The target was the small subunit of nitrite reductase (NADH) from Mycobacteriaceae.

Target sequence: MTLLNDVKTWTTACRYDFLIPNRGVGVLLPDGAQAALFRLDDGTVHAVGNIDPFSGAAVMSRGIVGDRGGRATVQSPIKKQAFALDDGTCLDDPDHSLPVYETRITPDGEVQLAS

Starting nanobody, numbered sequentially along its chain: QVQLQESGGGLVQAGGSLRLSCAASGRDYVPFTMGWFRQAPGKEREFVTAIRAFPEITNYADSVKGRFTISRDNAKNTAYLQMNSLKPEDTAVYYCAGSTSTSSASGINFDYWGQGTQVTVSS

This is the structural model for those sequences.
């Protein structure tokens, strides 16, 4: 029997046009996990975990978007650690990371996240 | 899974026009980026043009600027390449390409490719 751990559930978060560049939105996923969804200035979309692992608070959607070494980041609004949006790695402490969620956009402009 | 199918290729005289279509199928979302590449006999495949869905941004190789126009219809999941003022050096197999990654700014990492359609421009 083949394990289906790469089977994806797609959750609609919001319309693409609702997203304000460099501001995050919180998204509740079906399994209870919370995601933080960002649209960047270049139009790309990224989704990471909303829980800041250093504070335990669901605050990453309120983080400060930045750039470090050409990588887009989000910085915790409480503890200031920066996480790369592409892979979730904490650039200030390699022992921590955020989960990363795949995104896509429907024909009528809805942003969806995979979990 | 995304499947891409090109159409509209053919034989045309220099100075003429052709319109290529690329229909994307097999899914309920649009490719974030769609584009066209071409390959002439004995040459490496080269970038022609790309269009990103959100926001809609187009990019063109210098060799086709002003002559080729890319567009897309997200409701039909189809990209179009209008080729005007064709030259013999435009002769190539034209490949449609697509990417579903919404996190890549460049749009150069194309994951899906069509089988190609021949365009032949006679002098």
């Amino acid at each position: 029997m083949t394990l289906l751990n790469d089977v994806k559930t797609w959750t609609t978060a919001c319309r693409y046009d609702f997203l304000i560049p460099n501001r995050g939105v919180g998204v509740l996923l079906p399994d209870g996990a919370q995601a933080a969804l960002f649209r960047l200035d270049d139009g790309t979309v990224h989704a990471v975990g909303n829980i800041d692992p250093f504070s335990g608070a669901a605050v990453m959607s309120r983080g400060i978007v930045g750039d470090r070494g050409g990588r887009a980041t989000v910085q915790s609004p409480i503890k200031k650690q920066a996480f790369a949006l592409d892979d979730g790695t904490c650039l200030d402490d390699p022992d921590h990371s955020l989960p990363v969620y795949e995104t896509r956009i429907t024909p009528d402009g809805e942003v969806q996240l995979a979990s | 899974q995304v499947q891409l199918q090109e159409s509209g290729g053919g034989l045309v005289q220099a100075g003429g026009s052709l319109r290529l279509s690329c229909a994307a199928s097999g899914r309920d979302y649009v490719p974030f980026t769609m584009g066209w590449f071409r390959q002439a006999p004995g040459k490496e495949r080269e970038f022609v043009t790309a269009i990103r869905a959100f926001p809609e941004i187009t990019n063109y190789a210098d060799s086709v600027k002003g002559r080729f126009t890319i567009s897309r219809d997200n409701a039909k999941n189809t990209a179009y390449l209008q080729m005007n003022s064709l030259k013999p050096e435009d002769t190539a197999v034209y490949y449609c390409a697509g990417s579903t990654s919404t996190s890549s700014a460049s749009g150069i990492n194309f994951d899906y490719w069509g089988q190609g359609t021949q365009v032949t421009v006679s002098s």

All structures and changes in binding described here were predictions, not measurements.

## Round 1: F32Y/P55Q

Swapping F32Y in CDR1 and P55Q in CDR2 brought a large predicted loss. The binder's Phe32 had rested against target Ile105, while Pro55 had only grazed target Tyr16 and Gly43. Both swaps added polar groups, which may have been costly to bury, but the variant could not be placed reliably on the target and neither swap was tested alone. The starting design remained the current lead.

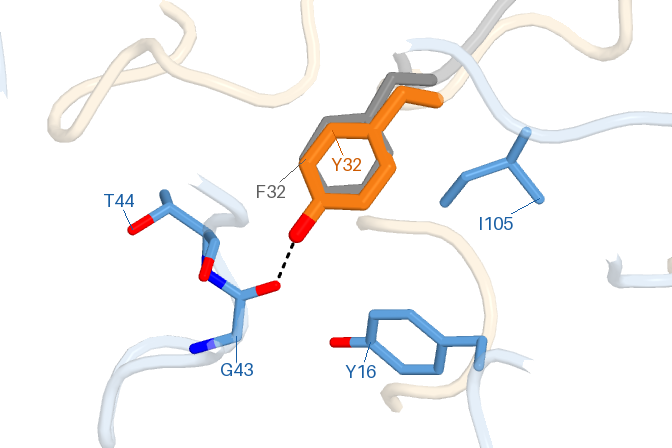
The F32Y swap, with the old side chain in gray, the new one in orange, and target Tyr16, Gly43, Thr44 and Ile105 in blue. Only one of the repeated predictions is pictured each time, with dashes for its possible hydrogen bonds; the text follows the consensus of the predictions, so the two can differ.

## Round 2: D28T

D28T, in CDR1, was expected to hurt and was not kept. The binder's Asp28 had made only glancing contact with target Arg104, Thr106 and Pro107, and the variant had no dependable binding geometry to compare. Threonine removed a negative charge near Arg104, so a weaker electrostatic attraction was one possible cause.

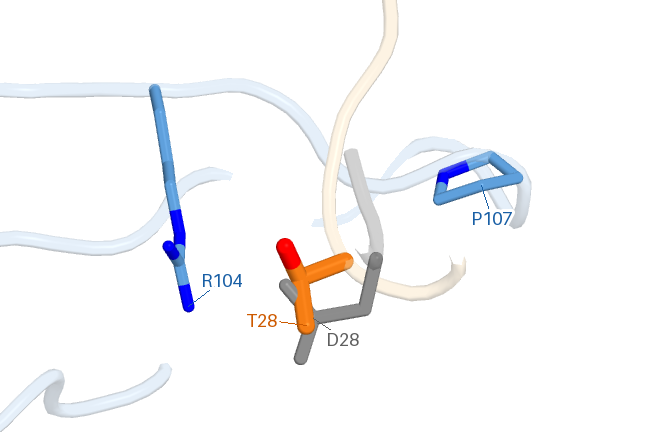
The D28T swap beside target Arg104 and Pro107.

## Round 3: V30I

A predicted gain followed V30I in CDR1, and this variant became the current lead. The binder's Val30 had formed a backbone-to-backbone hydrogen bond with target Ile105 and leaned on Pro107. Ile30 kept both interactions and also packed against Ile105. Isoleucine shares valine's beta branch but has an extra carbon, so it probably extended the hydrophobic contact without disturbing the backbone pairing.

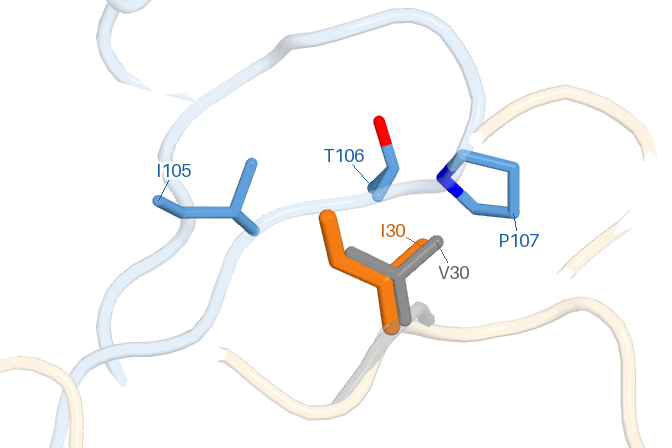
The V30I swap with target Ile105, Thr106 and Pro107.

## Round 4: P55V/I57R

Together, the CDR2 swaps P55V/I57R were expected to help, and both joined V30I in the current lead. The binder's Pro55 had skimmed target Asp42 and Gly43, whereas Val55 settled against Tyr16 and Gly43. Ile57 had lacked a consistent partner, but Arg57 hydrogen-bonded to the backbone of target Asp41 and lay against Asp42. The binder's Phe32 also shifted its packing from target Ile105 to Tyr16 and Gly43.

A long, positively charged donor plausibly suited this acidic loop, as a compact nonpolar group suited the tyrosine ring. The benefit could not be divided between the two swaps.

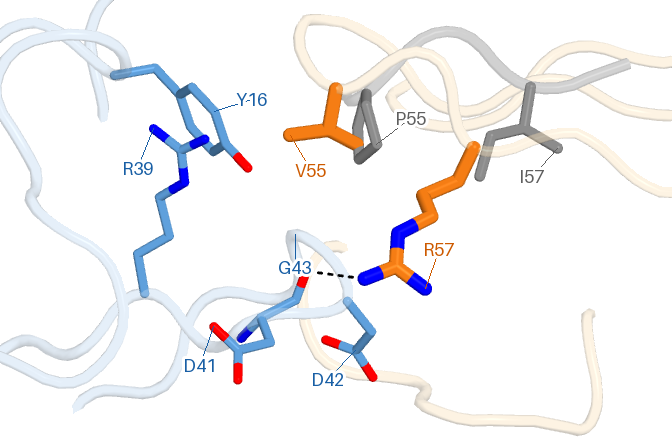
The P55V/I57R swaps with target Tyr16, Arg39, Asp41, Asp42 and Gly43.

## Round 5: S104N

S104N, in CDR3, left predicted binding essentially unchanged, and the current lead kept its serine. Both Ser104 and Asn104 merely brushed target Thr44. Exchanging small polar side chains at the fringe of the interface apparently neither added nor removed anything important.

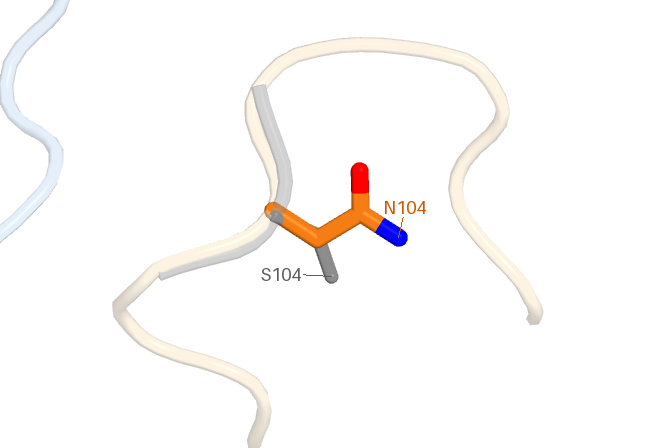
The S104N swap, with no target residue near enough to be drawn.

## Round 6: F32H/R57S

The pair F32H/R57S, spanning CDR1 and CDR2, gave a large predicted loss and was discarded. The binder's Phe32 had packed against target Tyr16, Gly43 and Thr44, while His32 hydrogen-bonded to the Gly43 backbone and leaned on Ile105. Ser57 lost the arginine's bond to target Asp41 and scarcely reached Asp42. The binder's Ile30 also stopped packing against target Ile105.

The new hydrogen bond seemed poor compensation for what the larger side chains had supplied, although either swap could have caused most of the damage.

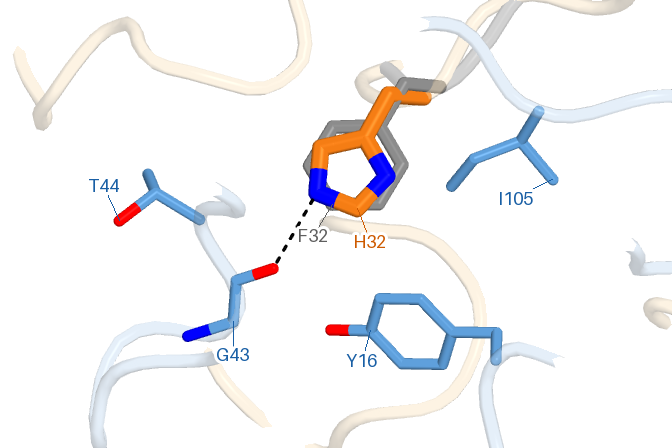
The F32H swap among target Tyr16, Gly43, Thr44 and Ile105.

## Round 7: V55K

On its own, V55K in CDR2 was expected to hurt badly, so valine stayed. The binder's Val55 had fitted against target Tyr16 and Gly43, but Lys55 made only faint contact with Tyr16 and Asp41. Its neighbor in the interface, Phe32, traded target Gly43 for Ile105. Although lysine might look attractive near an acidic loop, it formed no salt bridge, suggesting that this spot favored compact nonpolar packing over positive charge.

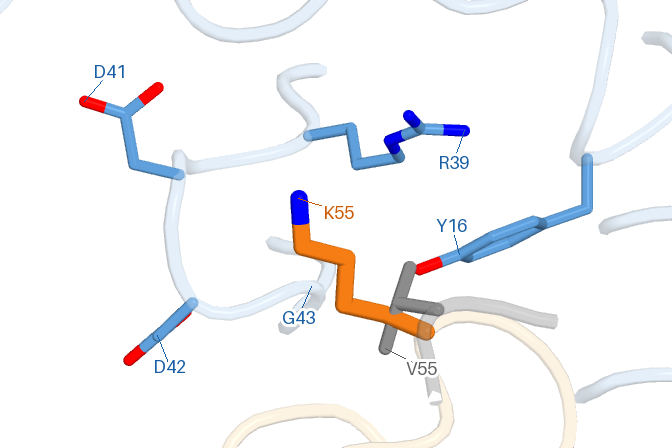
The V55K swap near target Tyr16, Asp41, Asp42 and Gly43.

## Round 8: V55G/S104R

Combining V55G in CDR2 with S104R in CDR3 produced a large predicted loss, and neither was carried forward. The binder's Arg104 reached much further than serine had, forming salt bridges with target Asp42 and Asp67, packing against Thr44 and hydrogen-bonding through its own backbone to His46. Gly55, however, lost steady contact with the target, and the binder's Phe32 left target Tyr16 and Gly43 for Ile105.

Removing valine's side chain, and perhaps loosening CDR2, may have outweighed the new polar contacts. Arginine was not tested alone, so its own effect remained unknown.

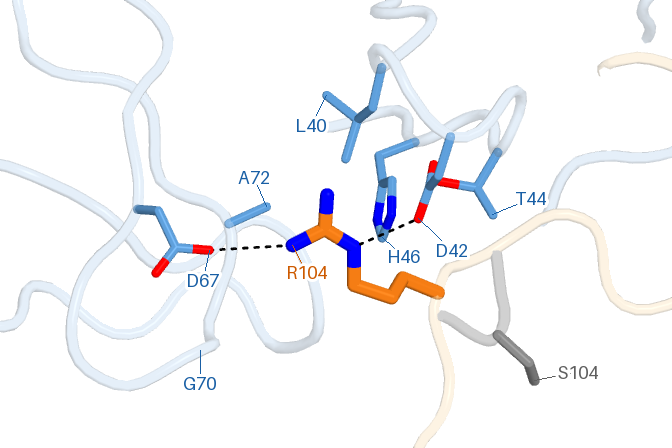
The S104R swap with target Asp42, Thr44, His46 and Asp67.

## Round 9: S103F

S103F, in CDR3, resulted in a predicted loss and was dropped. Like the serine before it, the binder's Phe103 made only marginal contact with target Thr44, Val45 and His46, so the contacts did not explain the result. The bulky ring may have been awkward to accommodate while earning no packing in return.

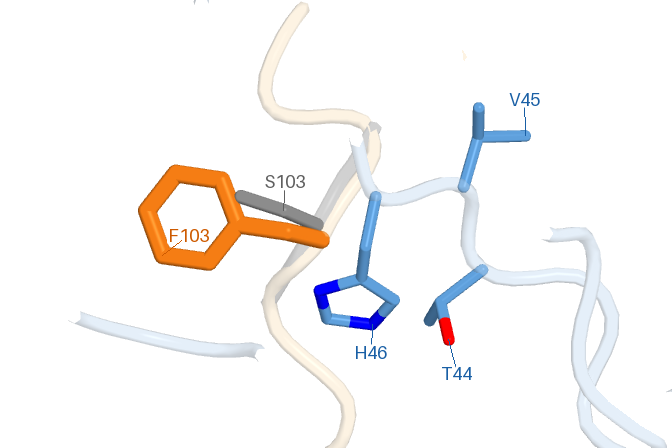
The S103F swap beside target Thr44, Val45 and His46.

## Round 10: S103V

S103V, at the same CDR3 position, was expected neither to help nor to hurt appreciably. The binder's Val103 packed against target His46, which serine had only grazed. A small hydrophobic group thus seemed easier to tolerate than phenylalanine, but the added contact brought no clear predicted benefit, and the current lead retained Ser103.

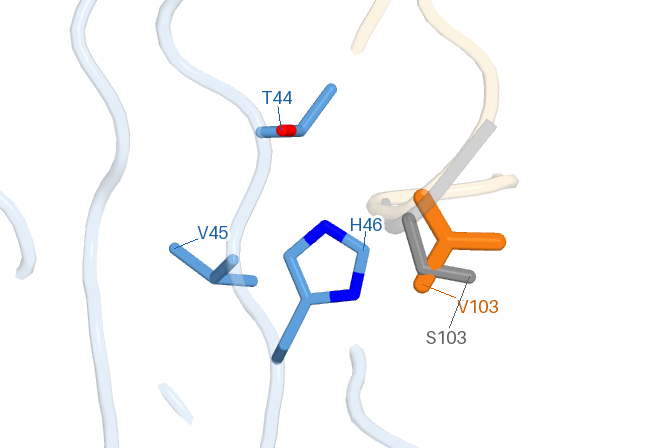
The S103V swap beside target Thr44, Val45 and His46.

## Round 11: R57F/T102S

A large predicted loss came from R57F/T102S, in CDR2 and CDR3, leaving the current lead as it was. The binder's Phe57 still lay against target Asp42 but could not donate arginine's hydrogen bond to Asp41. Ser102 preserved threonine's hydrogen bonds to target Val45 and Thr103 and its packing against Ile105, but without the methyl group it no longer packed against target Arg104.

Either missing interaction could have mattered. A new salt bridge from the binder's Arg52 to target Asp42, and new packing of Ile30 against target Thr106, did not rescue the pair.

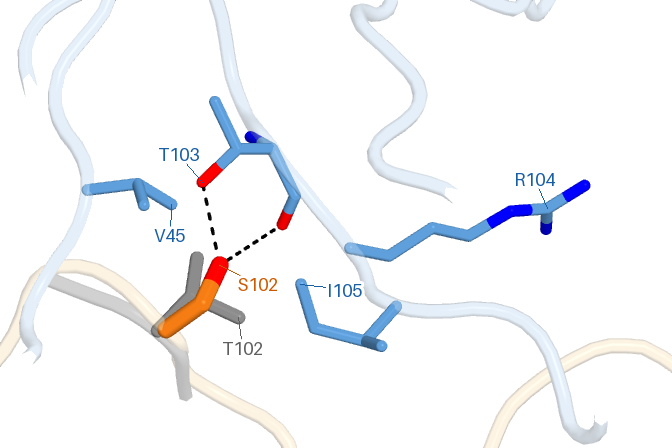
The T102S swap with target Val45, Thr103, Arg104 and Ile105.

## Round 12: S101D

S101D, in CDR3, was expected to help and entered the current lead alongside V30I/P55V/I57R. Neither Ser101 nor Asp101 touched the target consistently, so direct contacts offered no explanation. Aspartate might have influenced the shape of the loop carrying the binder's Thr102, or acted through longer-range electrostatics, but both ideas were conjecture.

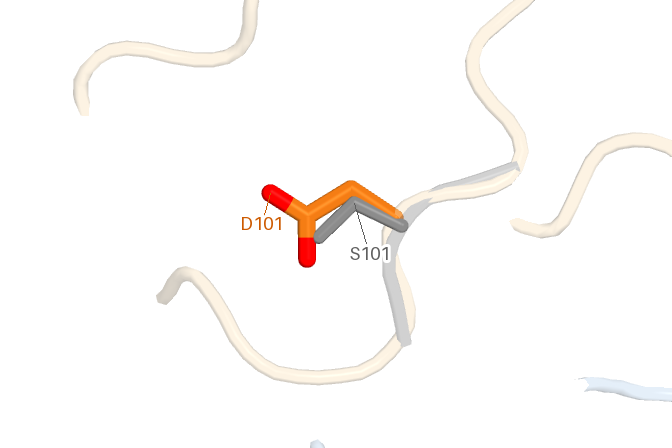
The S101D swap, with no target residue close enough to appear.

## Round 13: V55L

The conservative CDR2 swap V55L led to a predicted loss and was set aside. In the current lead, Val55 packed against target Gly43, and Leu55 did the same, so no missing contact accounted for the difference. Leucine is longer and branches further from the backbone. Taken with the lysine result, this suggested that size and shape mattered here as well as hydrophobicity.

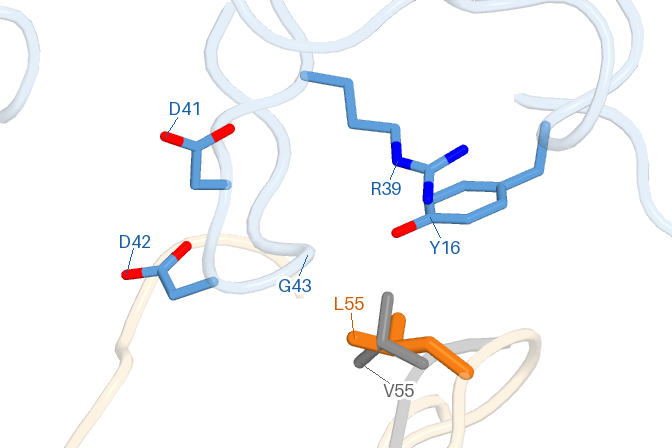
The V55L swap near target Tyr16, Asp41, Asp42 and Gly43.

## Round 14: D28G

D28G, in CDR1, was expected to hurt severely and was not adopted. Both Asp28 and Gly28 had only light contact around target Arg104, Thr106 and Pro107, but the binder's framework residue Asn77 lost its hydrogen bond to the Pro107 backbone. Since threonine had also fared worse, aspartate may have contributed through its charge or by organizing CDR1, with glycine's flexibility adding a further cost.

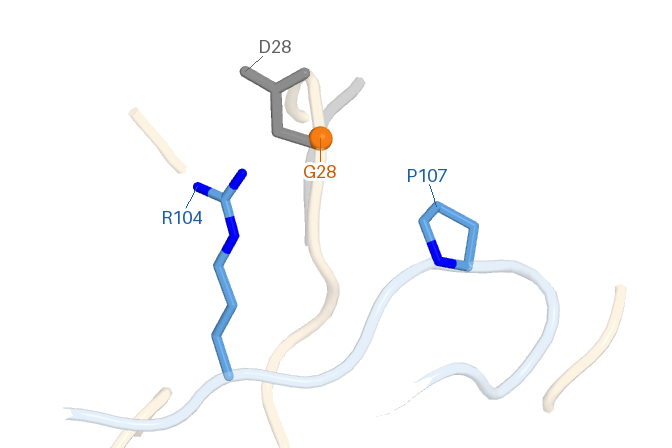
The D28G swap beside target Arg104 and Pro107.

## Round 15: Y29L

With Y29L in CDR1 came a large predicted loss, so tyrosine was retained. The binder's Tyr29 had lain against target Arg104, while the leucine variant yielded no trustworthy arrangement of the complex. An aromatic ring offers arginine a flat surface and can attract its positive charge. Leucine does neither, which was a plausible reason for the outcome.

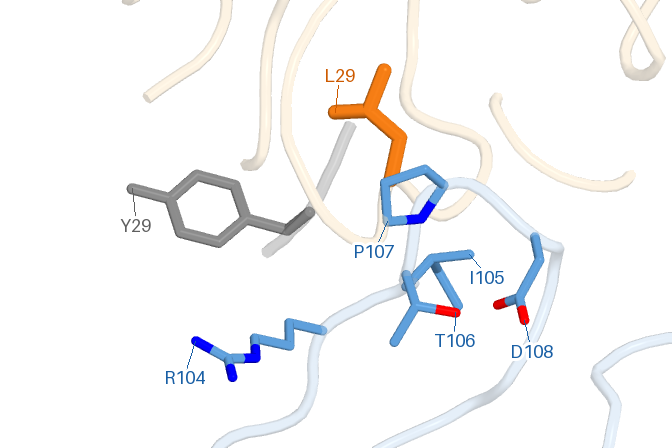
The Y29L variant laid onto the earlier design's pose, with target Arg104, Ile105, Thr106, Pro107 and Asp108.

## Round 16: Y29F

Y29F, at the same CDR1 position, was expected to hurt, though less than leucine, and was also rejected. The binder's Phe29 maintained the packing against target Arg104. Elsewhere, Ile30 gained contact with target Thr106, but Arg52 stopped packing against target Gly43 and Asn77 lost its bond to target Pro107. The ring seemed to supply part of tyrosine's value. The hydroxyl apparently mattered too, although it had no identified hydrogen-bond partner on the target.

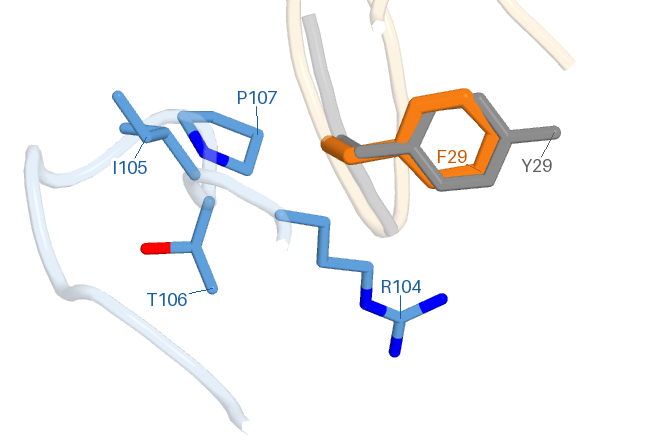
The Y29F swap with target Arg104, Ile105, Thr106 and Pro107.

## Round 17: I30L/S104I

Pairing I30L in CDR1 with S104I in CDR3 caused a large predicted loss, and the current lead stood. The binder's Leu30 kept the backbone bond to target Ile105 and the contact with Pro107, but gave up packing against Ile105. Asn77 again lost its bond to target Pro107, while Ile104, like serine, hardly touched target Thr44.

The contacts pointed toward position 30, since the packing gained in round 3 had vanished. A cost from placing a hydrophobic group at binder position 104 could not be excluded.

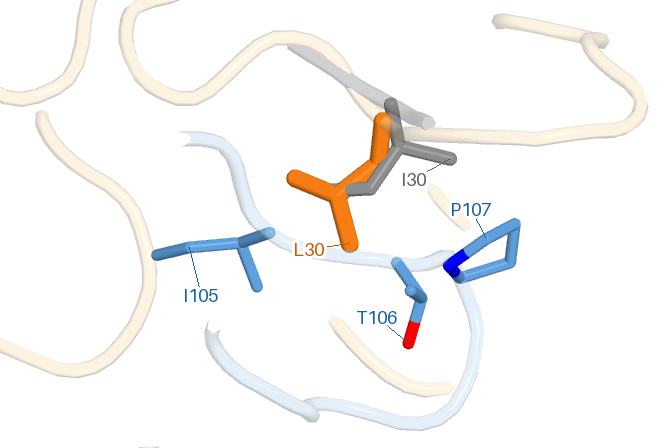
The I30L swap with target Ile105, Thr106 and Pro107.

## Round 18: F32P

F32P, in CDR1, was expected to hurt greatly and was not kept. The binder's Phe32 had covered target Tyr16, Gly43 and Thr44, and the proline variant could not be positioned with any certainty. Proline removes the aromatic ring, restricts the backbone and lacks an amide hydrogen, so both packing and loop shape may have suffered.

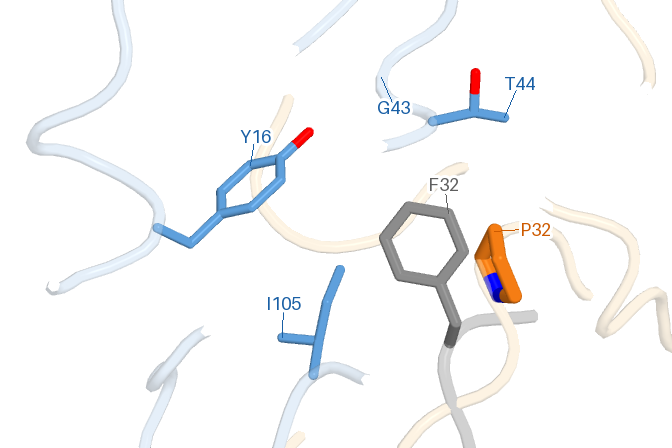
The F32P swap with target Tyr16, Gly43, Thr44 and Ile105.

## Round 19: F32T

F32T, again in CDR1, gave a large predicted loss, and phenylalanine stayed. The binder's Thr32 only brushed target Ile105 and replaced none of the ring's packing against Tyr16, Gly43 and Thr44. Ile30 lost its packing against target Pro107, Arg52 its packing against Gly43, and Arg57 its bond to Asp41.

New contacts from the binder's Asp28, Ile30 and Ala105 to target Arg104, Thr106 and Asp42, respectively, did not compensate. Such widespread changes suggested that Phe32 helped seat both CDR1 and CDR2.

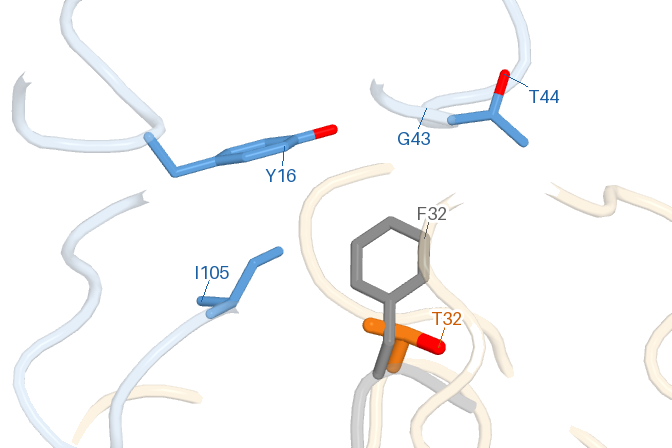
The F32T swap with target Tyr16, Gly43, Thr44 and Ile105.

## The best design

The best design overall was the lead from round 12, carrying V30I/P55V/I57R/S101D. It showed a large predicted gain over the starting nanobody, and its interface was modelled with confidence.

Final sequence: QVQLQESGGGLVQAGGSLRLSCAASGRDYIPFTMGWFRQAPGKEREFVTAIRAFVERTNYADSVKGRFTISRDNAKNTAYLQMNSLKPEDTAVYYCAGSTDTSSASGINFDYWGQGTQVTVSS

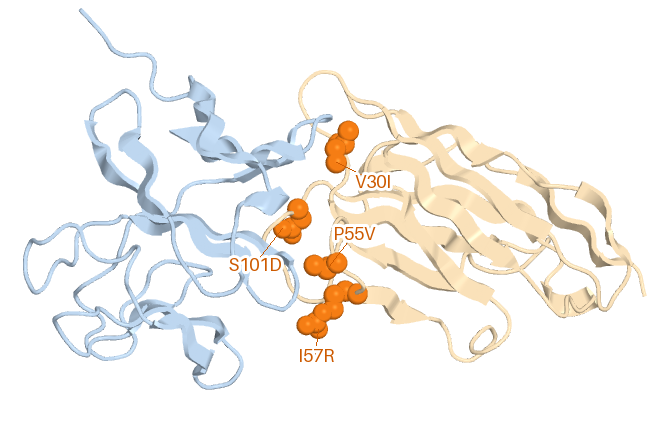
The whole final complex, with the target in pale blue, the binder in pale orange and the side chains that differ from the start as orange spheres.

## What this target wanted from a binder

Along the target's Thr103 to Pro107 stretch, the predictions favored backbone hydrogen bonds supported by closely fitted side chains. These came from the binder's aromatic Tyr29 against target Arg104, its beta-branched Ile30 against Ile105 and Pro107, and its Thr102, which bonded to Val45 and Thr103 while packing against Arg104 and Ile105.

Around target Tyr16 and Asp41 to Thr44, they favored a nonpolar aromatic ring at binder position 32, a compact valine at 55 and a long hydrogen-bond donor, arginine, at 57. Positions 57 and 102 were changed only in paired swaps, so their preferences were less certain. The binder's Arg52, Phe54 and Asn77 also contacted the target but were never varied. Aspartate was favored at binder positions 28 and 101 despite little or no direct contact.

The predictions argued against replacing the binder's Asp28, Tyr29 or Phe32, placing a longer or charged side chain at 55, or adding a bulky ring at 103. Modest swaps at binder positions 103 and 104 were tolerated without benefit, and new hydrogen bonds or salt bridges did not pay when established packing was lost at the same time.